Scientist: The target is a TerD domain-containing protein from Actinoplanes: MPTAVLTRIQSGVGALTVTAHWSEPAAGWLILAWQKNSGEQRLITPADAPFAHDECLQLDHRGDTPELRIDLRQIRTVDRILLATAPNGPPRPFTGALALTTFGGARIDLPITSTATGIAVLMTIYNVAGELVLRAEHDPIGTSLQAACLAYGYDRITWLDQHTPLR

The starting design is a 70-residue minibinder: MISPERTGDTVVVLDSESGLRITDANAADADSLRRVFSVSERLEELERERGRPFSRAELFEALKEILAAA

A model of the two together, with the target as the first chain:
């Protein structure tokens, strides 16, 4: 799978903005799992509220185009991030596009391809000594969010059910 | 196939297999885009040497090794 390495300036200045554009309005959710350098892991979804803010991460589903903002001034505590899709509602296929932009204007686009459940891991982000490494996964792994997270080594998230984390 | 192109001050990289498209409006970042190919190739080389692909959970440590050696 293709892997992009952001420069130290791209990795440390301003914010990364990630947007998802669905083929049908409100077809899906953009979700993320992330790990702190302490080893703590968290999952952010819009399930309880359309806007979530967790340290350097803001996930905004209030409009038709979900937006993740990663505040790079606080990125030092972040080891890795996993970006995934989930259906908004019952499992169903949908398509779209994911776009990531840096403060300096670099842009990374990748398609969101159909899966039977609407669940897929789209991109992984690794913080390697202050350089962000982005990997296009296009991984239709798992029939649940829990399975997708476990496959990528996110085994410290507590789950109510296979789609719902406990806070 | 990854095919970088330059249009004025903009560099475009397209990977036809994944559909990944990288657009850099500032040509000064062209060297970081070239690192994309180097890391991907290095991962493939390490997989060939070990005789099996990296699991999804092994990628973080593999990337640390590659970038530490660069």
């Amino acid at each position: 799978m293709p892997t992009a390495v952001l420069t130290r300036i791209q990795s440390g200045v301003g914010a990364l903005t990630v947007t998802a554009h669905w083929s049908e309005p409100a077809a899906g959710w953009l979700i993320l799992a992330w790990q702190k350098n302490s080893g703590e892991q968290r999952l952010i979804t819009p399930a309880d509220a359309p806007f979530a803010h967790d340290e350097c991460l803001q996930l905004d589903h209030r409009g038709d185009t979900p937006e993740l903002r990663i505040d790079l001034r606080q990125i030092r505590t972040v080891d890795r991030i996993l970006l995934a899709t989930a259906p908004n509602g019952p499992p169903r296929p949908f398509t779209g596009a994911l776009a990531l932009t840096t403060f300096g204007g670099a842009r990374i686009d990748l398609p969101i391809t159909s899966t039977a459940t609407g669940i897929a891991v789209l991109m992984t982000i690794y913080n390697v000594a202050g350089e962000l490494v982005l990997r296009a996964e296009h991984d239709p792994i798992g029939t649940s969010l829990q399975a997708a997270c476990l496959a990528y080594g996110y085994d410290r998230i507590t789950w109510l059910d296979q789609h719902t984390p406990l806070r | 196939m990854i095919s970088p192109e330059r249009t004025g001050d903009t560099v475009v990289v397209l990977d036809s297999e994944s559909g990944l498209r990288i657009t850099d409006a500032n040509a000064a970042d062209a060297d970081s885009l070239r690192r994309v190919f180097s890391v991907s190739e290095r991962l493939e080389e390490l997989e060939r040497e070990r005789g099996r692909p990296f699991s999804r959970a092994e990628l973080f440590e593999a990337l640390k090794e590659i970038l530490a050696a660069a």

How does it sit on the target?

Colleague: All the structures and binding outcomes here are computed predictions, not measurements. The binder's second strand pairs with a target strand, with backbone hydrogen bonds from its R21 and T23 to target D109 and R107. Its first helix lies along target T3 to V5. Its second helix sets F60 and L63 against target Y126, while R56 forms a salt bridge with target D139.

Scientist: Would you expect A57W with L59K to loosen this binder's hold on the target?

Colleague: Yes, the predicted hold loosens greatly. In the second helix, A57 only grazes target A151, Y152 and G153, and L59 rests on target R135. The variant has no reliable pose, so crowding by tryptophan and repulsion between lysine and arginine are only possible explanations.

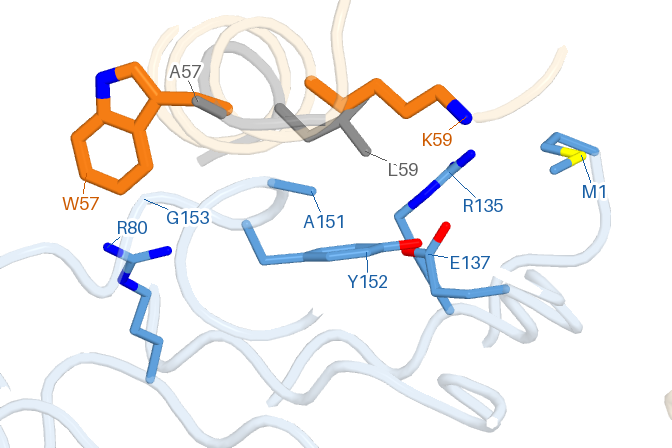
A57W and L59K near target R135, A151 and Y152, with old side chains gray, new ones orange and target residues blue. These views use one predicted model apiece and draw its polar contacts as dashes; a bond that most other predictions lack is treated as absent in the text.

Scientist: Would L59F with F60K bind any differently from the starting design?

Colleague: Yes, more weakly, by prediction. F59 keeps the contact with target R135 and adds Y126. F60 lies against target D79, R80 and Y126; lysine there gains a salt bridge to D79 and hydrogen bonds to the target backbone, but leaves R80. The new polar contacts may not make up for the lost ring, though either substitution could be responsible.

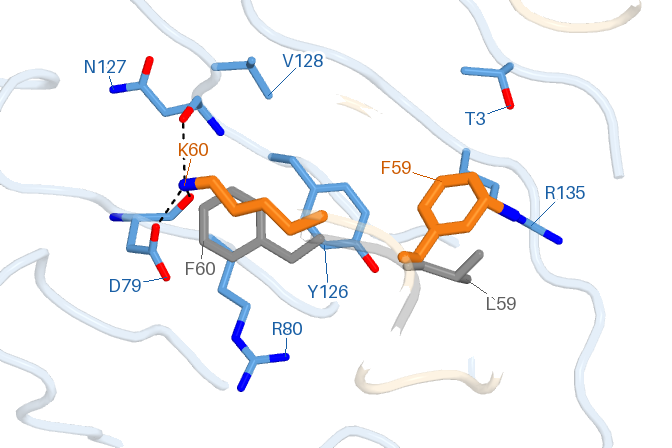
L59F and F60K with target D79, R80, Y126 and R135.

Scientist: Is binding enhanced by T23S, V36A and F37Q together?

Colleague: No, predicted binding is essentially unaltered. S23 keeps the backbone bond to target R107, which needs no particular side chain. In the first helix, the smaller A36 retains target A4 but loses T3, and position 37 makes no lasting contact before or after.

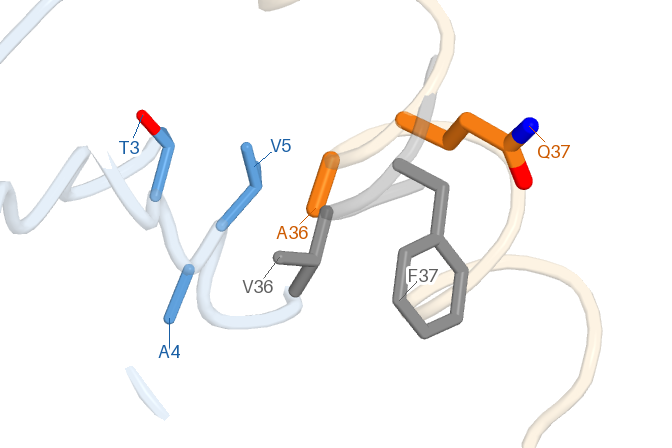
V36A and F37Q with target T3, A4 and V5.

Scientist: Would you expect L20F with T23D to destabilise the complex?

Colleague: No, its predicted stability stays about the same. On the second strand, L20 touches target P2, L110 and A136, and phenylalanine adds A4 and I108. D23 preserves the backbone pairing but brings a negative charge near target D109. A gain and a penalty may cancel, and the starting design remains the current lead.

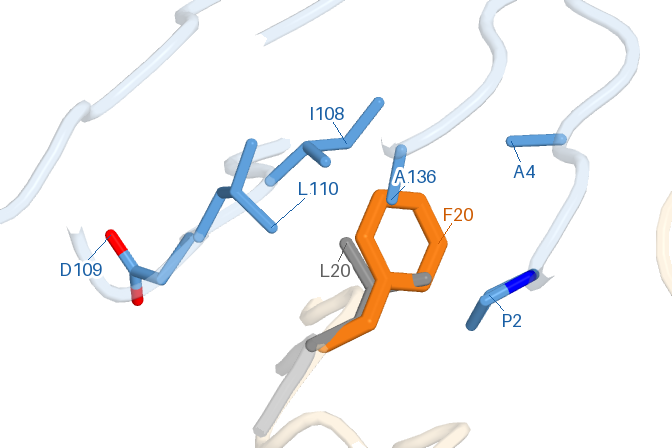
L20F among target P2, A4, I108, L110 and A136.

Scientist: Would R35K with S40D loosen the hold?

Colleague: No, it is predicted to tighten, and this becomes the current lead. Both sit in the first helix. K35 does what arginine does, touching target V5 and pairing with E131. S40 only brushes the target's first residues, whereas D40 settles against P2 and T3 and hydrogen-bonds to T3's backbone and side chain. A carboxylate is a good acceptor, so D40 is the likelier contributor, although this step does not isolate it.

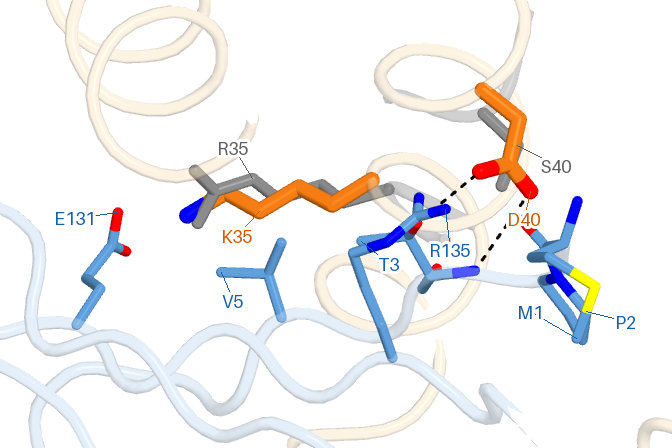
R35K and S40D with target P2, T3, V5 and E131.

Scientist: Would T23I, D40S and L59D bind any differently from that lead?

Colleague: Yes, far more weakly in the prediction, with no dependable pose. The old contacts offer clues: D40S removes the carboxylate bonded to target T3, and L59D puts a short, charged group where leucine covers target R135. Whether I23 could keep the backbone bond to target R107 is unknown.

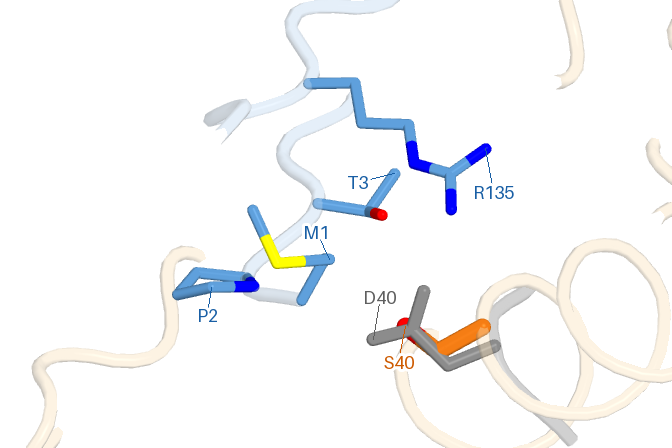
D40S with target M1, P2, T3 and R135.

Scientist: Is binding enhanced by L20F, A28S and L43N?

Colleague: No, predicted binding is diminished. F20 reaches further than leucine, including to target M123 and L134, but binder D40 loses a hydrogen bond to target T3. Loop position 28 stays unengaged, and N43 in the first helix gives up leucine's faint touch on target T3 and R135. L20F also appears in a neutral step, so it cannot simply take the blame.

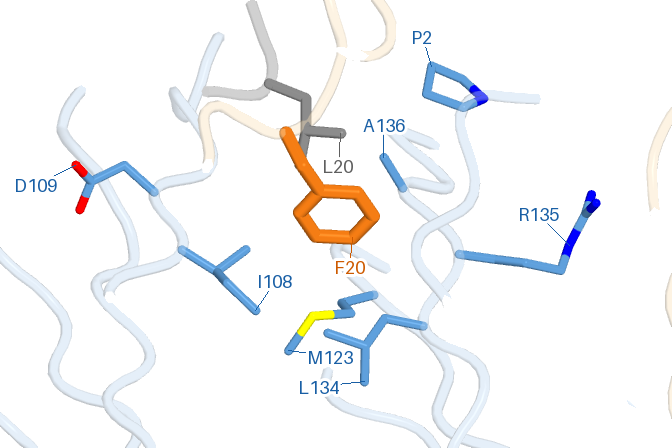
L20F with target P2, I108, M123, L134 and A136.

Scientist: Would you expect R21Y, D24L and A57M to destabilise the complex?

Colleague: Yes, the modelled complex is likely destabilised. Binder R21, D24 and A57 hydrogen-bond to target D109, Q10 and A151 respectively. Their replacements instead lean on target P111, I108, and Y152 with G153. Binder T23 also loses its bond to target R107, suggesting that the strand pairing slips and greasy contacts do not compensate.

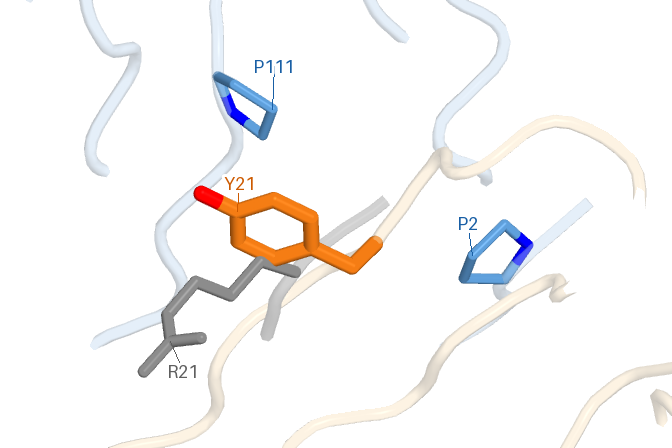
R21Y near target P2 and P111, with the old binder laid onto the new pose.

Scientist: Would A57N with K64P loosen the hold?

Colleague: Yes, it is predicted to loosen sharply. In the current lead, A57 makes a backbone bond to target A151 and K64 rests on target V128. The variant cannot be placed with confidence. Proline lacks the amide hydrogen a helix relies on, so it may disrupt the second helix, though N57 could contribute.

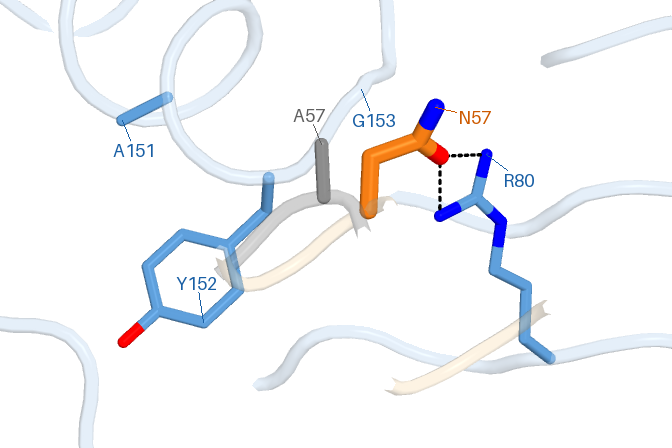
A57N with target R80, A151, Y152 and G153.

Scientist: Would L59E with F60R bind any differently from the current lead?

Colleague: Yes, it is expected to bind more weakly. E59 turns leucine's contact with target R135 into a salt bridge, but lies near target E137. R60 keeps phenylalanine's neighbours and pairs with target D79, but lies beside target R80. This surface mixes charges, so each new attraction probably comes with a repulsion.

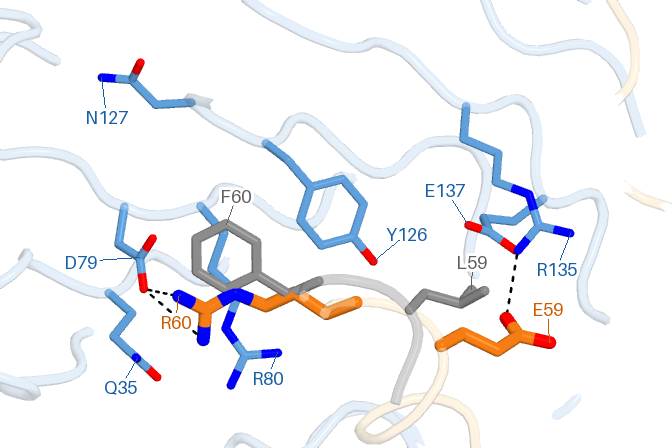
L59E and F60R with target D79, R80, Y126, R135 and E137.

Scientist: Is binding enhanced by D24Y, L43Q and R56K?

Colleague: No, computed binding is essentially unaltered. Y24 loses the hydrogen bond to target Q10 and only skims A106, while position 43 stays marginal. K56 trades the salt bridge with target D139 for one with E137, keeps Y152, loses I141 and A151, and nears the positive R135. The contacts do not explain why these losses cost so little.

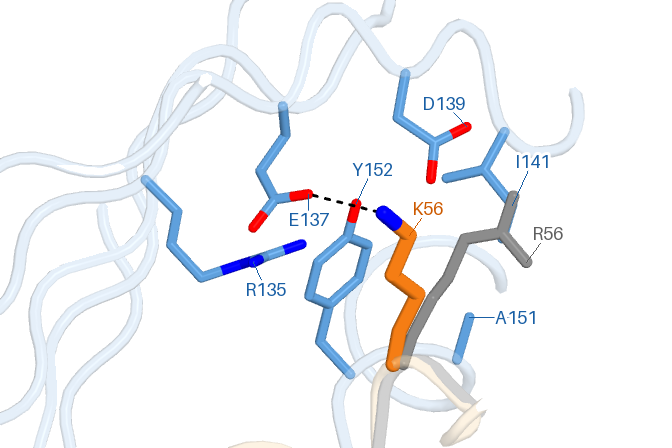
R56K with target R135, E137, D139 and Y152.

Scientist: Would you expect F60Y with L63A to destabilise the complex?

Colleague: Yes, it is predicted to be less stable. Y60 stays against target R80 and Y126 and hydrogen-bonds to D79. However, L63 covers target Y126 and V133, whereas alanine scarcely reaches Y126, and binder L59 and K64 lose their packing too. Thinner hydrophobic cover is a plausible cause, though the tyrosine may share the cost.

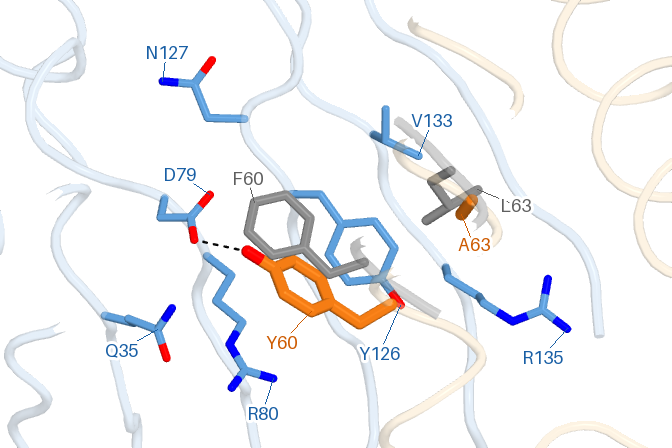
F60Y and L63A with target D79, R80, Y126 and V133.

Scientist: Would A25P with V36A loosen the hold?

Colleague: No, the predicted hold tightens, and both join K35 and D40 in the current lead. In the loop after the second strand, A25 has no lasting contact, while proline meets target G105 and may stiffen the loop. Position 36 moves from target T3 and A4 to M1, which binder D15 now also engages. V36A appears in an earlier neutral step, which points toward proline without proving it.

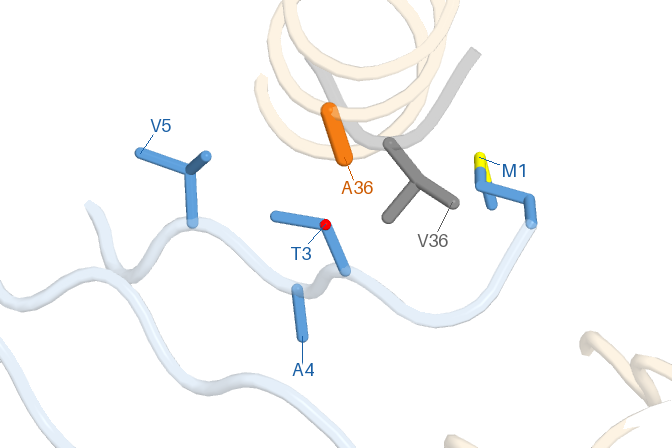
V36A with target M1, T3, A4 and V5.

Scientist: Would T23L with R56I bind any differently from this lead?

Colleague: Yes, predicted binding is weaker. L23 loses the backbone bond to target R107. I56 keeps only target Y152, giving up I141, A151 and the salt bridge to D139. The pose shifts, with binder V12 now pairing with target D109, so these positions may together help set the binder's alignment.

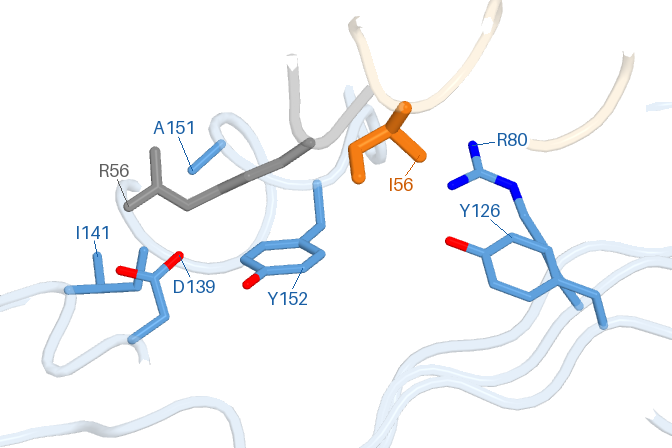
R56I with target D139, I141, A151 and Y152.

Scientist: Is binding enhanced by A57T with L67N?

Colleague: No, it is essentially unaltered in the prediction, so neither is kept. T57 rests on target Y152, which alanine only grazes, and N67 touches target V128 as leucine does. These second-helix sites seem to tolerate modest polar side chains.

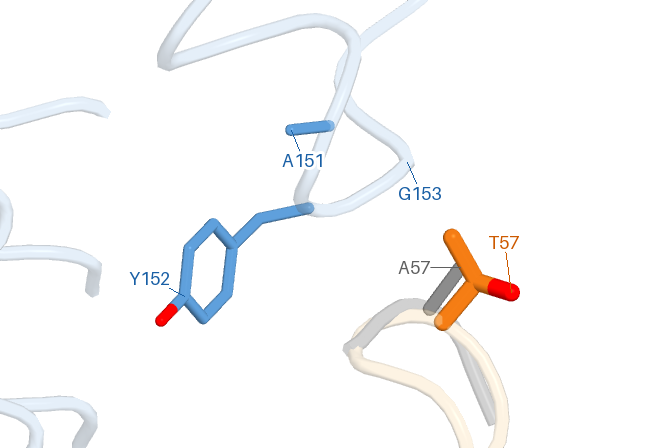
A57T with target A151, Y152 and G153.

Scientist: Would you expect I22V, A28D and L63V to destabilise the complex?

Colleague: No, the modelled complex is likely stabilised, and all three enter the current lead. On the second strand, V22 keeps target I108 but loses A4. V63 keeps target Y126 but loses V133, and position 28 still has no steady partner. Binder S32 gains contact with target V5, although binder D31 nears the like-charged target E131. Smaller side chains may let the binder settle differently, but the contacts do not clearly explain the gain.

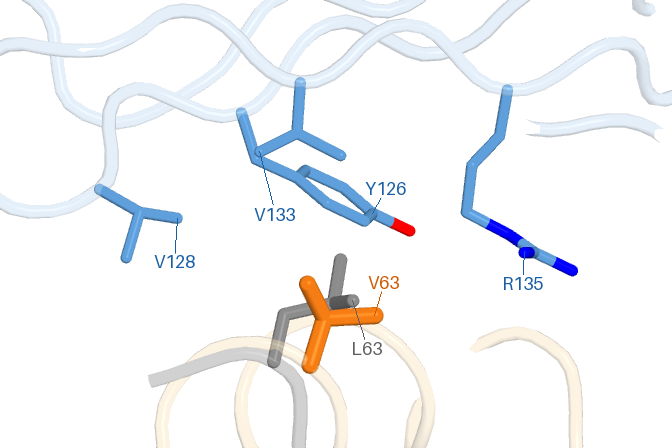
L63V with target Y126, V128, V133 and R135.

Scientist: Would G19L with L67M loosen the hold?

Colleague: Yes, it is predicted to loosen. M67 extends beyond target V128 to E131 and V133, while L19 on the second strand only skims the surface, as glycine does. Its neighbour S18 loses a backbone hydrogen bond to target H138. Glycine may permit a backbone shape there that leucine disfavors.

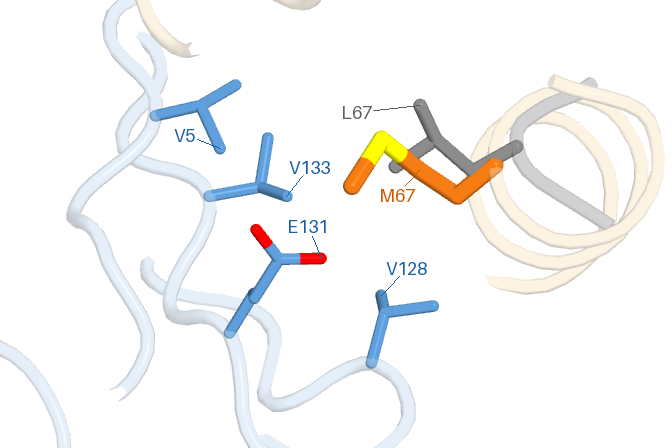
L67M with target V5, V128, E131 and V133.

Scientist: Which design is best overall?

Colleague: The one carrying I22V, A25P, A28D, R35K, V36A, S40D and L63V. It is predicted to bind far better than the start, with a confidently modelled interface: MISPERTGDTVVVLDSESGLRVTDPNADDADSLRKAFSVDERLEELERERGRPFSRAELFEAVKEILAAA

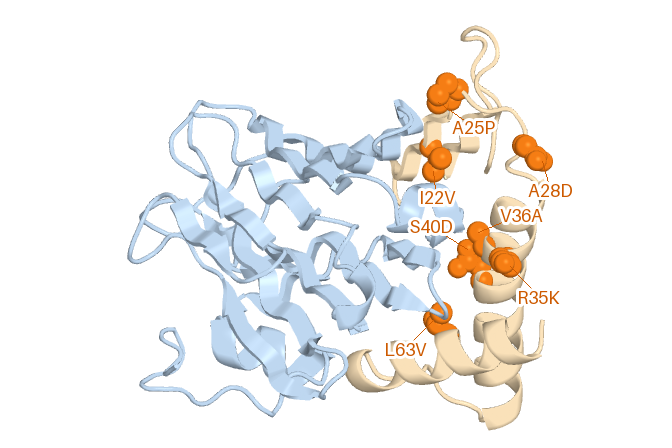
The final complex, with the target pale blue, the binder pale orange and side chains that differ from the start as orange spheres.

Scientist: What does this target want from a binder?

Colleague: The predictions favor a strand whose positions 21 and 23 pair through the backbone with target D109 and R107. Around them, they favor glycine at 19, aliphatic side chains at 20 and 22 against target L110 and I108, and proline at 25 beside target G105. In the first helix, the favored design has a positive residue at 35 for target E131 and aspartate at 40 to hydrogen-bond with target T3.

In the second helix, they favor a positive residue at 56 near target D139 or E137, a small one at 57, leucine at 59, and phenylalanine at 60 with a branched hydrophobic residue at 63 over target Y126. They disfavor variants with charges at 59 or 60, alanine at 63, proline within that helix, or broken strand pairing. Because the substitutions come in groups, each preference is an inference, and extra contacts alone do not ensure better predicted binding.